An arginine on a helix of the TfoX/Sxy family protein from Actinomycetes was met by both chains of a designed antibody Fv, with VH offering it backbone hydrogen bonds and VL a carboxylate. All structures and binding outcomes described here were computed, not measured.

The target sequence, possibly one domain of the protein: MPYDEQLAERVRALVPSLPVAPVRERPMFGGLGFLTDGGHMAVCVAGSGEGLLVRVPAEDSPALRAQDGVGPMVMGGRASASWVVVATGLLTDYDALRAWCRRGDAVAAALPPKER

The starting Fv: VH: EVQLLESGGGLVQPGGSLRLSCAASGFTFSDYYMSWVRQAPGKGLEWVSSIGRRGSNIYYADSVKGRFTISRDNSKNTLYLQMNSLRAEDTAVYYCAREYYSRYGEPDPMDVWGQGTTVTVSS VL: QAVLTQPASLSASPGASASLTCTLRSGFNVGFYDIYWYQQKPGSPPQYLLRYFSDSSKQQGSGVPSRFSGSKDASANAGILLISGLQSEDEADYYCMIKFSGRRVFGGGTKLTVL

Predicted starting complex, target first:
């Protein structure tokens, strides 16, 4: 109900194999965040049928959003430059899900650690 | 030329301490994850510890957790391994390795290794 | 008990093929992991050979001959390093590795002898 449990299980199963494996899950209203040791969210599983939120380099965001099934993440009426929403239909192939999760993992891992 | 050079190995008694260094050159050190991998005489490879680009995302093998501390100084292009409470089973050649990195999540092998530095823990 | 198991030794003739296996422990699914392969000759550090995840996601190390290739046997839960056209310089120790929860886990290594 609050997040897509089937997609969350698929992401959870591949997380240990990611280069900088997220070490923590954080339930959120409407989603399940996967956080690196540095405290940054790499990906977030949204509600059923709502897809996967993926952290991306801001300079890549316009090109990524031009792809069918990839859209802006909008919060508070503003589109994030650092996040995209990937439709569930793009994630049925395991290689595609892994590639998106690896992208989010790499971007989050490049950020400076959060305090504490 | 991409190069990694370990130093700081030596003979130490059980319970002692030693600090290993790995000097990096020929690449942008701060863009890479770094690892320590050891090899006991006549034995296979054993990963020891890894550290992310900015000093976060630190991982240890269970056999060294609590005794070893990995760190890096990006301004000096140097990786460190502080080894405390050394035991006979820590006797090995210690290699540093860089892990290929891409902000796009591309493959990350240990693509360059140093020649190693030898640590001998003996009474 | 070990996460990755490799046979301790393997022998093959020059010109033949050698198939080196890297079996993941029960509880791991080889389909979820990149399998990294390293070669080590006596007195030298290891050298990266290749990585295999799938036919569409694989990487040959720099300067590594195409006669080295990776694959997986899902029914055996194993990664496979195939060396075809064996040459005497292929005599070495071969290690597989996976990344698991931030850890880098090596197999015990296979000593390949070319006779």
């Amino acid at each position: 109900m609050p997040y897509d449990e089937q997609l969350a299980e698929r992401v959870r199963a591949l997380v240990p194999s990611l280069p900088v494996a997220p070490v923590r899950e954080r339930p959120m209203f409407g989603g399940l965040g996967f956080l690196t040791d540095g405290g940054h969210m790499a990906v977030c599983v949204a509600g059923s049928g709502e897809g996967l939120l993926v952290r991306v380099p801001a300079e890549d965001s316009p090109a990524l959003r031009a792809q069918d099934g990839v859209g802006p993440m909008v919060m508070g009426g503003r589109a994030s430059a650092s996040w995209v929403v990937v439709a569930t239909g793009l994630l049925t192939d395991y290689d595609a899900l892994r590639a998106w999760c690896r992208r989010g993992d790499a971007v989050a891992a490049a950020l400076p650690p959060k305090e504490r | 030329e991409v190069q990694l050079l370990e130093s700081g190995g030596g003979l130490v008694q059980p319970g002692g301490s030693l600090r290993l260094s790995c000097a990096a050159s020929g690449f942008t050190f701060s863009d890479y994850y770094m690892s320590w991998v050891r090899q006991a005489p006549g034995k296979g490879l054993e990963w020891v510890s890894s550290i992310g680009r900015r000093g976060s995302n630190i991982y240890y093998a269970d056999s060294v957790k609590g005794r070893f501390t990995i760190s890096r100084d990006n301004s000096k292009n140097t990786l460190y391994l502080q080894m405390n409470s050394l035991r006979a089973e820590d006797t090995a050649v210690y290699y540093c390795a860089r892990e290929y990195y891409s902000r796009y999540g591309e493959p990350d092998p240990m693509d360059v290794w140093g020649q190693g530095t030898t640590v001998t823990v003996s009474s | 008990q070990a996460v990755l198991t490799q046979p301790a030794s393997l022998s093959a003739s020059p010109g033949a093929s050698a198939s080196l296996t890297c079996t993941l422990r029960s509880g791991f699914n080889v389909g979820f992991y990149d399998i990294y392969w390293y070669q080590q000759k006596p007195g030298s550090p290891p050298q990266y050979l290749l990585r295999y995840f799938s036919d569409s996601s694989k990487q040959q190390g720099s300067g590594v001959p195409s006669r080295f290739s990776g694959s997986k046997d899902a029914s055996a839960n194993a990664g496979i390093l195939l060396i075809s056209g064996l040459q005497s310089e292929d005599e070495a120790d071969y290690y597989c590795m996976i990344k698991f929860s931030g850890r880098r886990v090596f197999g015990g290594g296979t000593k390949l002898t070319v006779l």

With each chain numbered sequentially rather than by an antibody convention, that arginine was target Arg102. It shared VL Asp34 with target Arg98, a helical turn away. Binder aromatics rested against the target's Tyr94, Pro16 and Val20. This design was the first baseline, and mutations were carried forward only when a variant scored above the baseline.

VH Y101F was predicted to be neutral. In CDR-H3, the tyrosine had hydrogen-bonded to the backbone of target Ala106, whereas phenylalanine simply packed against that residue. The hydroxyl appeared to add little, and the baseline kept its tyrosine.

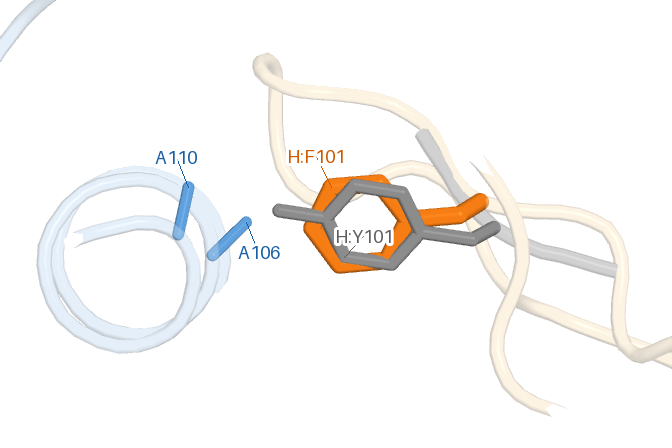
VH Y101F beside target Ala106 and Ala110, with the old side chain gray, the new one orange and target residues blue. Only one of the repeated predictions is pictured each time, with dashes for its possible hydrogen bonds; only those that persist from model to model count as bonds in the text.

VH G105A scored far below the baseline. The backbone of this CDR-H3 glycine had hydrogen-bonded to target Arg102, and with alanine the complex could not be modelled reliably. Even a methyl group may have crowded the helix or hindered a loop conformation that glycine adopts easily.

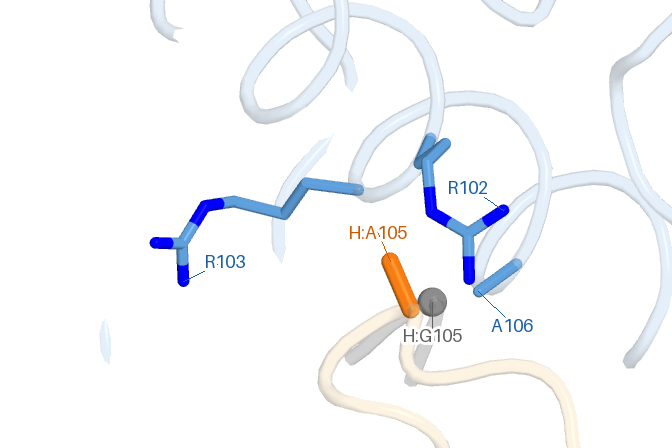
VH G105A with target Arg102, Arg103 and Ala106.

VH G105R was strongly disfavored by the calculation. No dependable binding geometry emerged to replace the glycine's approach to target Arg102. Charge repulsion could have contributed, but the alanine result suggested that adding a side chain was itself the difficulty.

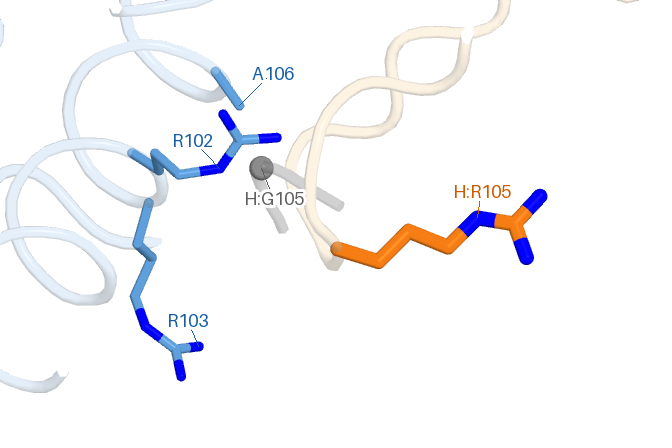
VH G105R, laid onto the baseline pose, near target Arg102, Arg103 and Ala106.

For VH Y33R+G105R+P107S, predicted affinity was lower. In the baseline, Tyr33 of CDR-H1 lay against target Val20, while VH Gly105 bonded to target Arg102 and VH Pro107 only grazed it. The variant's placement was uncertain. G105R, already disfavored alone, was a plausible cause, but the effects of its companions could not be separated.

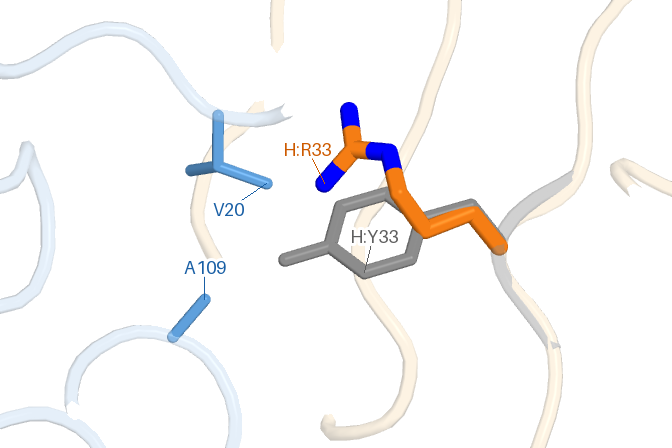
VH Y33R, superimposed on the baseline pose, with target Val20 and Ala109.

VH D108R was expected to reduce affinity sharply. The CDR-H3 aspartate had rested against target Pro19, and the arginine variant gave no trustworthy complex. That contact alone did not explain the loss, although reversing a charge near an arginine-rich helix may have been costly.

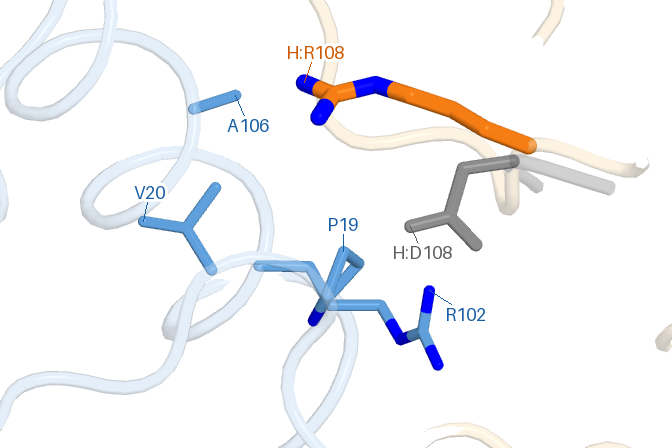
VH D108R among target Pro19, Val20, Arg102 and Ala106.

VL D34A was predicted to be highly deleterious. It removed the CDR-L1 carboxylate that formed salt bridges with target Arg98 and Arg102, and the binding mode became uncertain. Those neighboring positive charges apparently needed an acidic partner here.

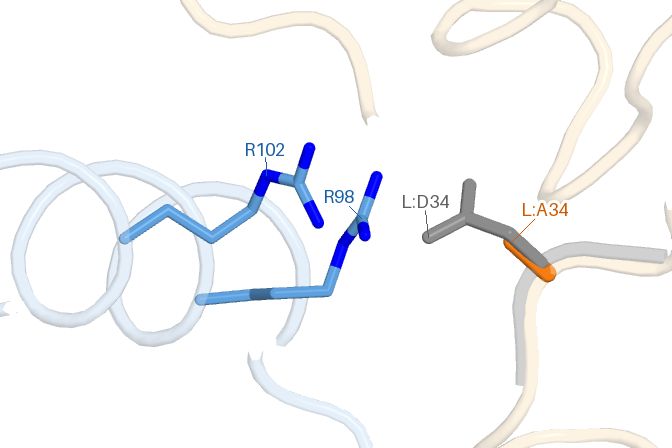
VL D34A, overlaid on the baseline pose, facing target Arg98 and Arg102.

The calculation strongly disfavored VL F53R. The CDR-L2 phenyl ring had lain across target Tyr94, Asp95 and Arg98, and no reliable arrangement was found with arginine. Losing a flat nonpolar surface while adding positive charge beside target Arg98 probably outweighed any attraction to Asp95.

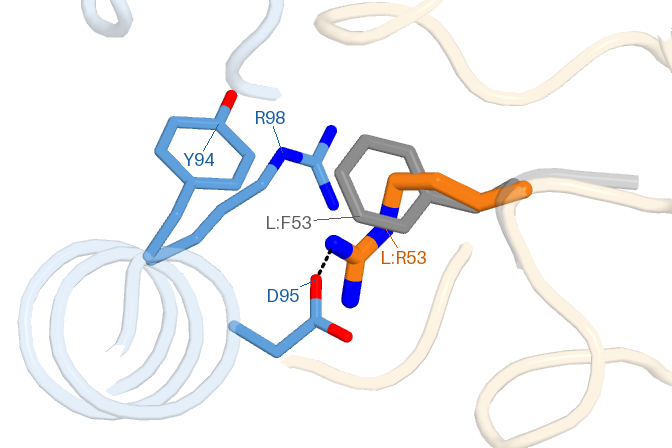
VL F53R with target Tyr94, Asp95 and Arg98.

VL K99L was expected to enhance affinity and became the new baseline. The CDR-L3 lysine had only brushed target Pro16 and Ser17, whereas leucine packed against target Pro19. CDR-H3 adjusted too: VH Pro107 settled against target Pro19 and Arg102, while VH Arg103, Glu106 and Asp108 lost their respective contacts with target Pro57, Arg102 and Pro19. A nonpolar side chain plausibly suited the proline ring better than a charged one.

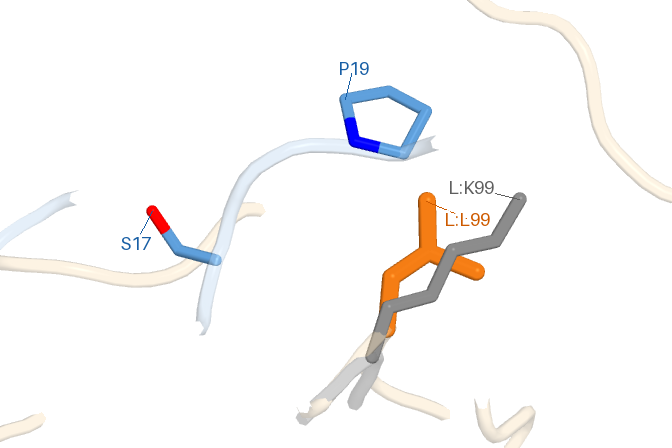
VL K99L near target Ser17 and Pro19.

VL F100H scored level with this baseline and was not retained. Histidine leaned on target Pro16 as the CDR-L3 phenylalanine had, suggesting that either flat ring could serve.

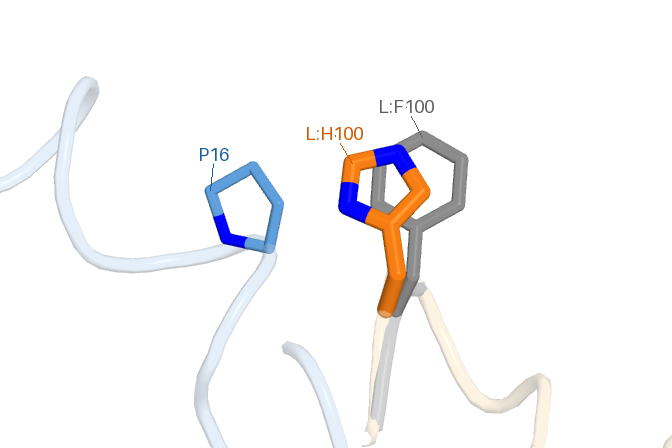
VL F100H beside target Pro16.

With VL G31R, predicted affinity was essentially unchanged, and the baseline stood. The CDR-L1 glycine had made no consistent contact, while arginine reached target Tyr94. The added packing may have been offset by the cost of ordering a flexible side chain.

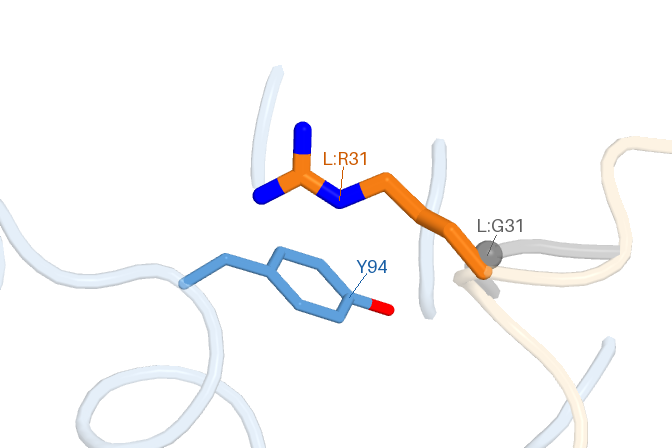
VL G31R beside target Tyr94.

VH R54K+G105A, combined with VL F53M, scored far below the baseline. Arg54 of CDR-H2 had bonded to the backbone of target Ala110 and touched Pro112, VH Gly105 had bonded to target Arg102, and VL Phe53 had rested on target Arg98. The variant could not be placed with confidence. G105A had been strongly disfavored alone, so the result said little about the other two mutations.

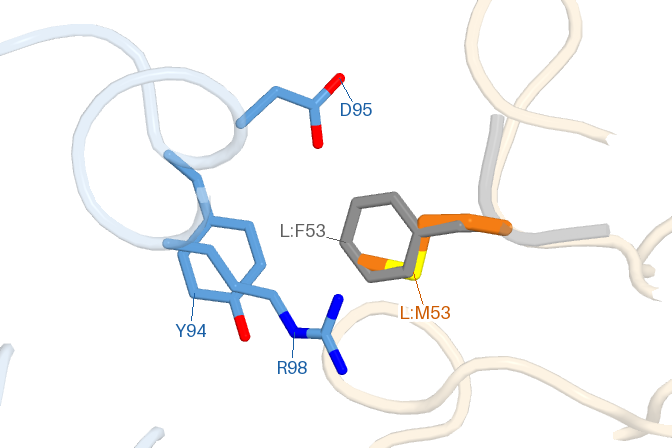
VL F53M with target Tyr94, Asp95 and Arg98.

VH Y33R+Y101K with VL L99H was predicted to be neutral and was set aside. In this baseline, VH Tyr101 packed against target Pro19, Val20 and Ala106 and hydrogen-bonded to Asp105 and the Arg102 backbone; lysine held no lasting contact. VH Arg33 only skimmed target Val20, where tyrosine had packed, and VL His99 preserved the leucine's contact with target Pro19. Elsewhere, VH Pro107 left target Pro19, VH Arg53 met target Ala110, and VH Tyr104 gained packing and a hydrogen bond with target Asp60. These gains may have balanced the losses.

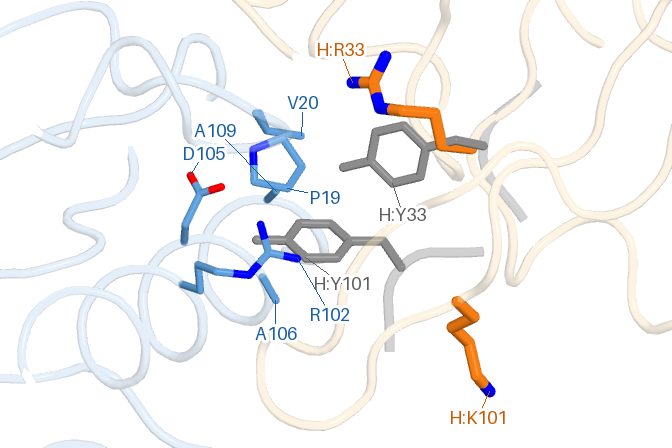
VH Y101K and Y33R with target Pro19, Val20, Arg102, Asp105, Ala106 and Ala109.

Predicted affinity was much higher for VL G31R+F32V+F100H, which became the baseline. In CDR-L1, Val32 kept the phenylalanine's backbone hydrogen bond to target Ser17 and its packing against Tyr94, and also fitted against target Ala13 and Leu14. VL Arg31 reached target Tyr94, while VL His100 made only glancing contact with target Pro16, where phenylalanine had packed. VH Glu106 gained a salt bridge to target Arg98 and VL Ser54 a hydrogen bond to target Asp95, although VH Tyr101 left target Val20.

Since G31R and F100H had each been neutral, the compact valine was the likeliest contributor, perhaps seating the loop more closely. It was never tried alone, however, and the mutations may have cooperated.

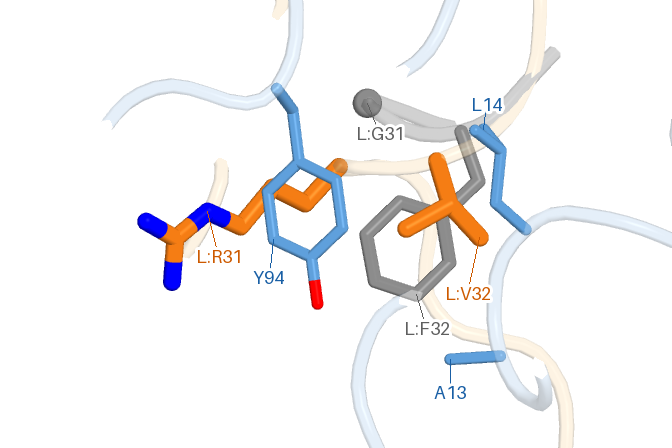
VL F32V and G31R with target Ala13, Leu14 and Tyr94.

VH E106Y was expected to reduce affinity greatly. The CDR-H3 glutamate's salt bridge to target Arg98 gave way to tyrosine packing against Arg102, and neighboring VH Gly105 lost its backbone bond to that arginine. Closer contact between VL His100 and target Pro16 did not compensate. This basic patch seemed better served by charge pairing than by aromatic bulk.

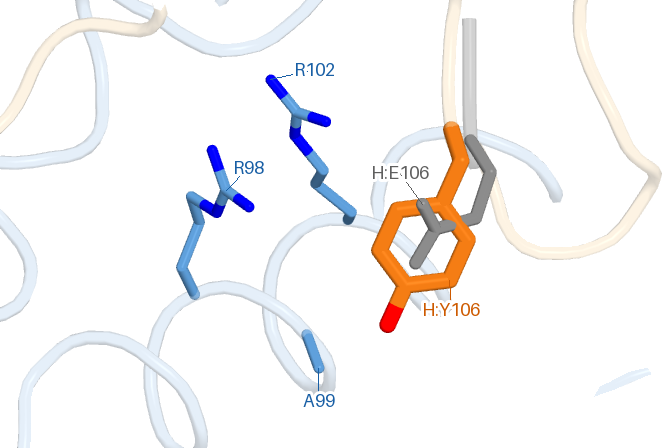
VH E106Y near target Arg98, Ala99 and Arg102.

VH Y101T+R103Y with VL V32H was predicted to be strongly deleterious. VH Thr101 lost the tyrosine's packing against target Pro19 and Ala106. VH Tyr103 exchanged a salt bridge with target Asp60 for contact with Ala106, Val107 and Ala110. VL His32 stayed on target Ser17 and Tyr94 and added hydrogen bonds to Tyr94 and Arg98, but gave up Ala13 and Leu14.

VH Gly105 also lost its bond to target Arg102, and VL Phe53 left target Asp95. A new salt bridge from VH Glu106 to target Arg102 did not make up the difference, nor did the separation of VL Arg51 from the like-charged target Arg98. No single mutation could be blamed.

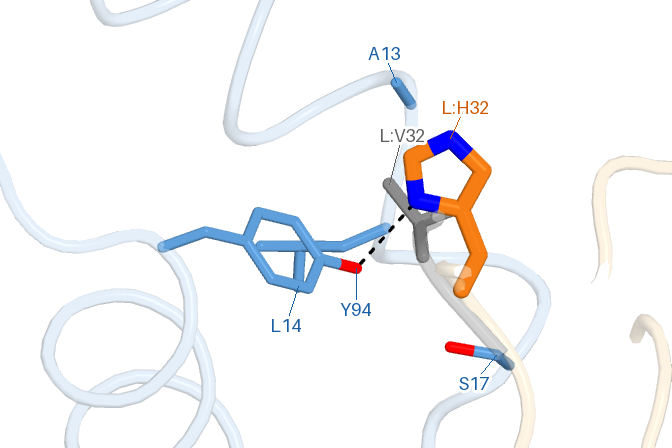
VL V32H among target Ala13, Leu14, Ser17 and Tyr94.

The best design overall carried VL G31R+F32V+K99L+F100H with VH unchanged, and it scored far above the start, with a confidently modelled interface.

Its sequence: VH: EVQLLESGGGLVQPGGSLRLSCAASGFTFSDYYMSWVRQAPGKGLEWVSSIGRRGSNIYYADSVKGRFTISRDNSKNTLYLQMNSLRAEDTAVYYCAREYYSRYGEPDPMDVWGQGTTVTVSS VL: QAVLTQPASLSASPGASASLTCTLRSGFNVRVYDIYWYQQKPGSPPQYLLRYFSDSSKQQGSGVPSRFSGSKDASANAGILLISGLQSEDEADYYCMILHSGRRVFGGGTKLTVL

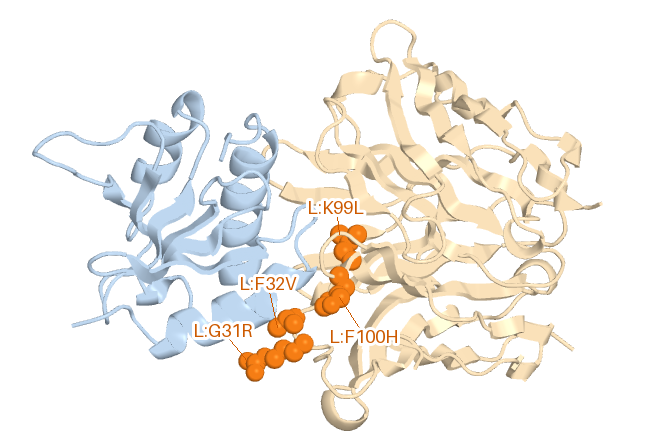
The final complex, with the target pale blue, the binder pale orange and side chains that differ from the start as orange spheres.

The predictions favored a binder that met target Arg98 and Arg102 with acidic side chains at VL 34 and VH 106 and a glycine backbone at VH 105. Around that center they favored nonpolar packing: phenylalanine at VL 53 across target Tyr94, Asp95 and Arg98, leucine over lysine at VL 99 against target Pro19, and, in the combination tested, valine at VL 32 against target Ala13 and Leu14. VL 31, VL 100 and VH 101 allowed some variation. The changes to avoid were adding a side chain at VH 105, removing either acid, and placing arginine at VH 108 or VL 53.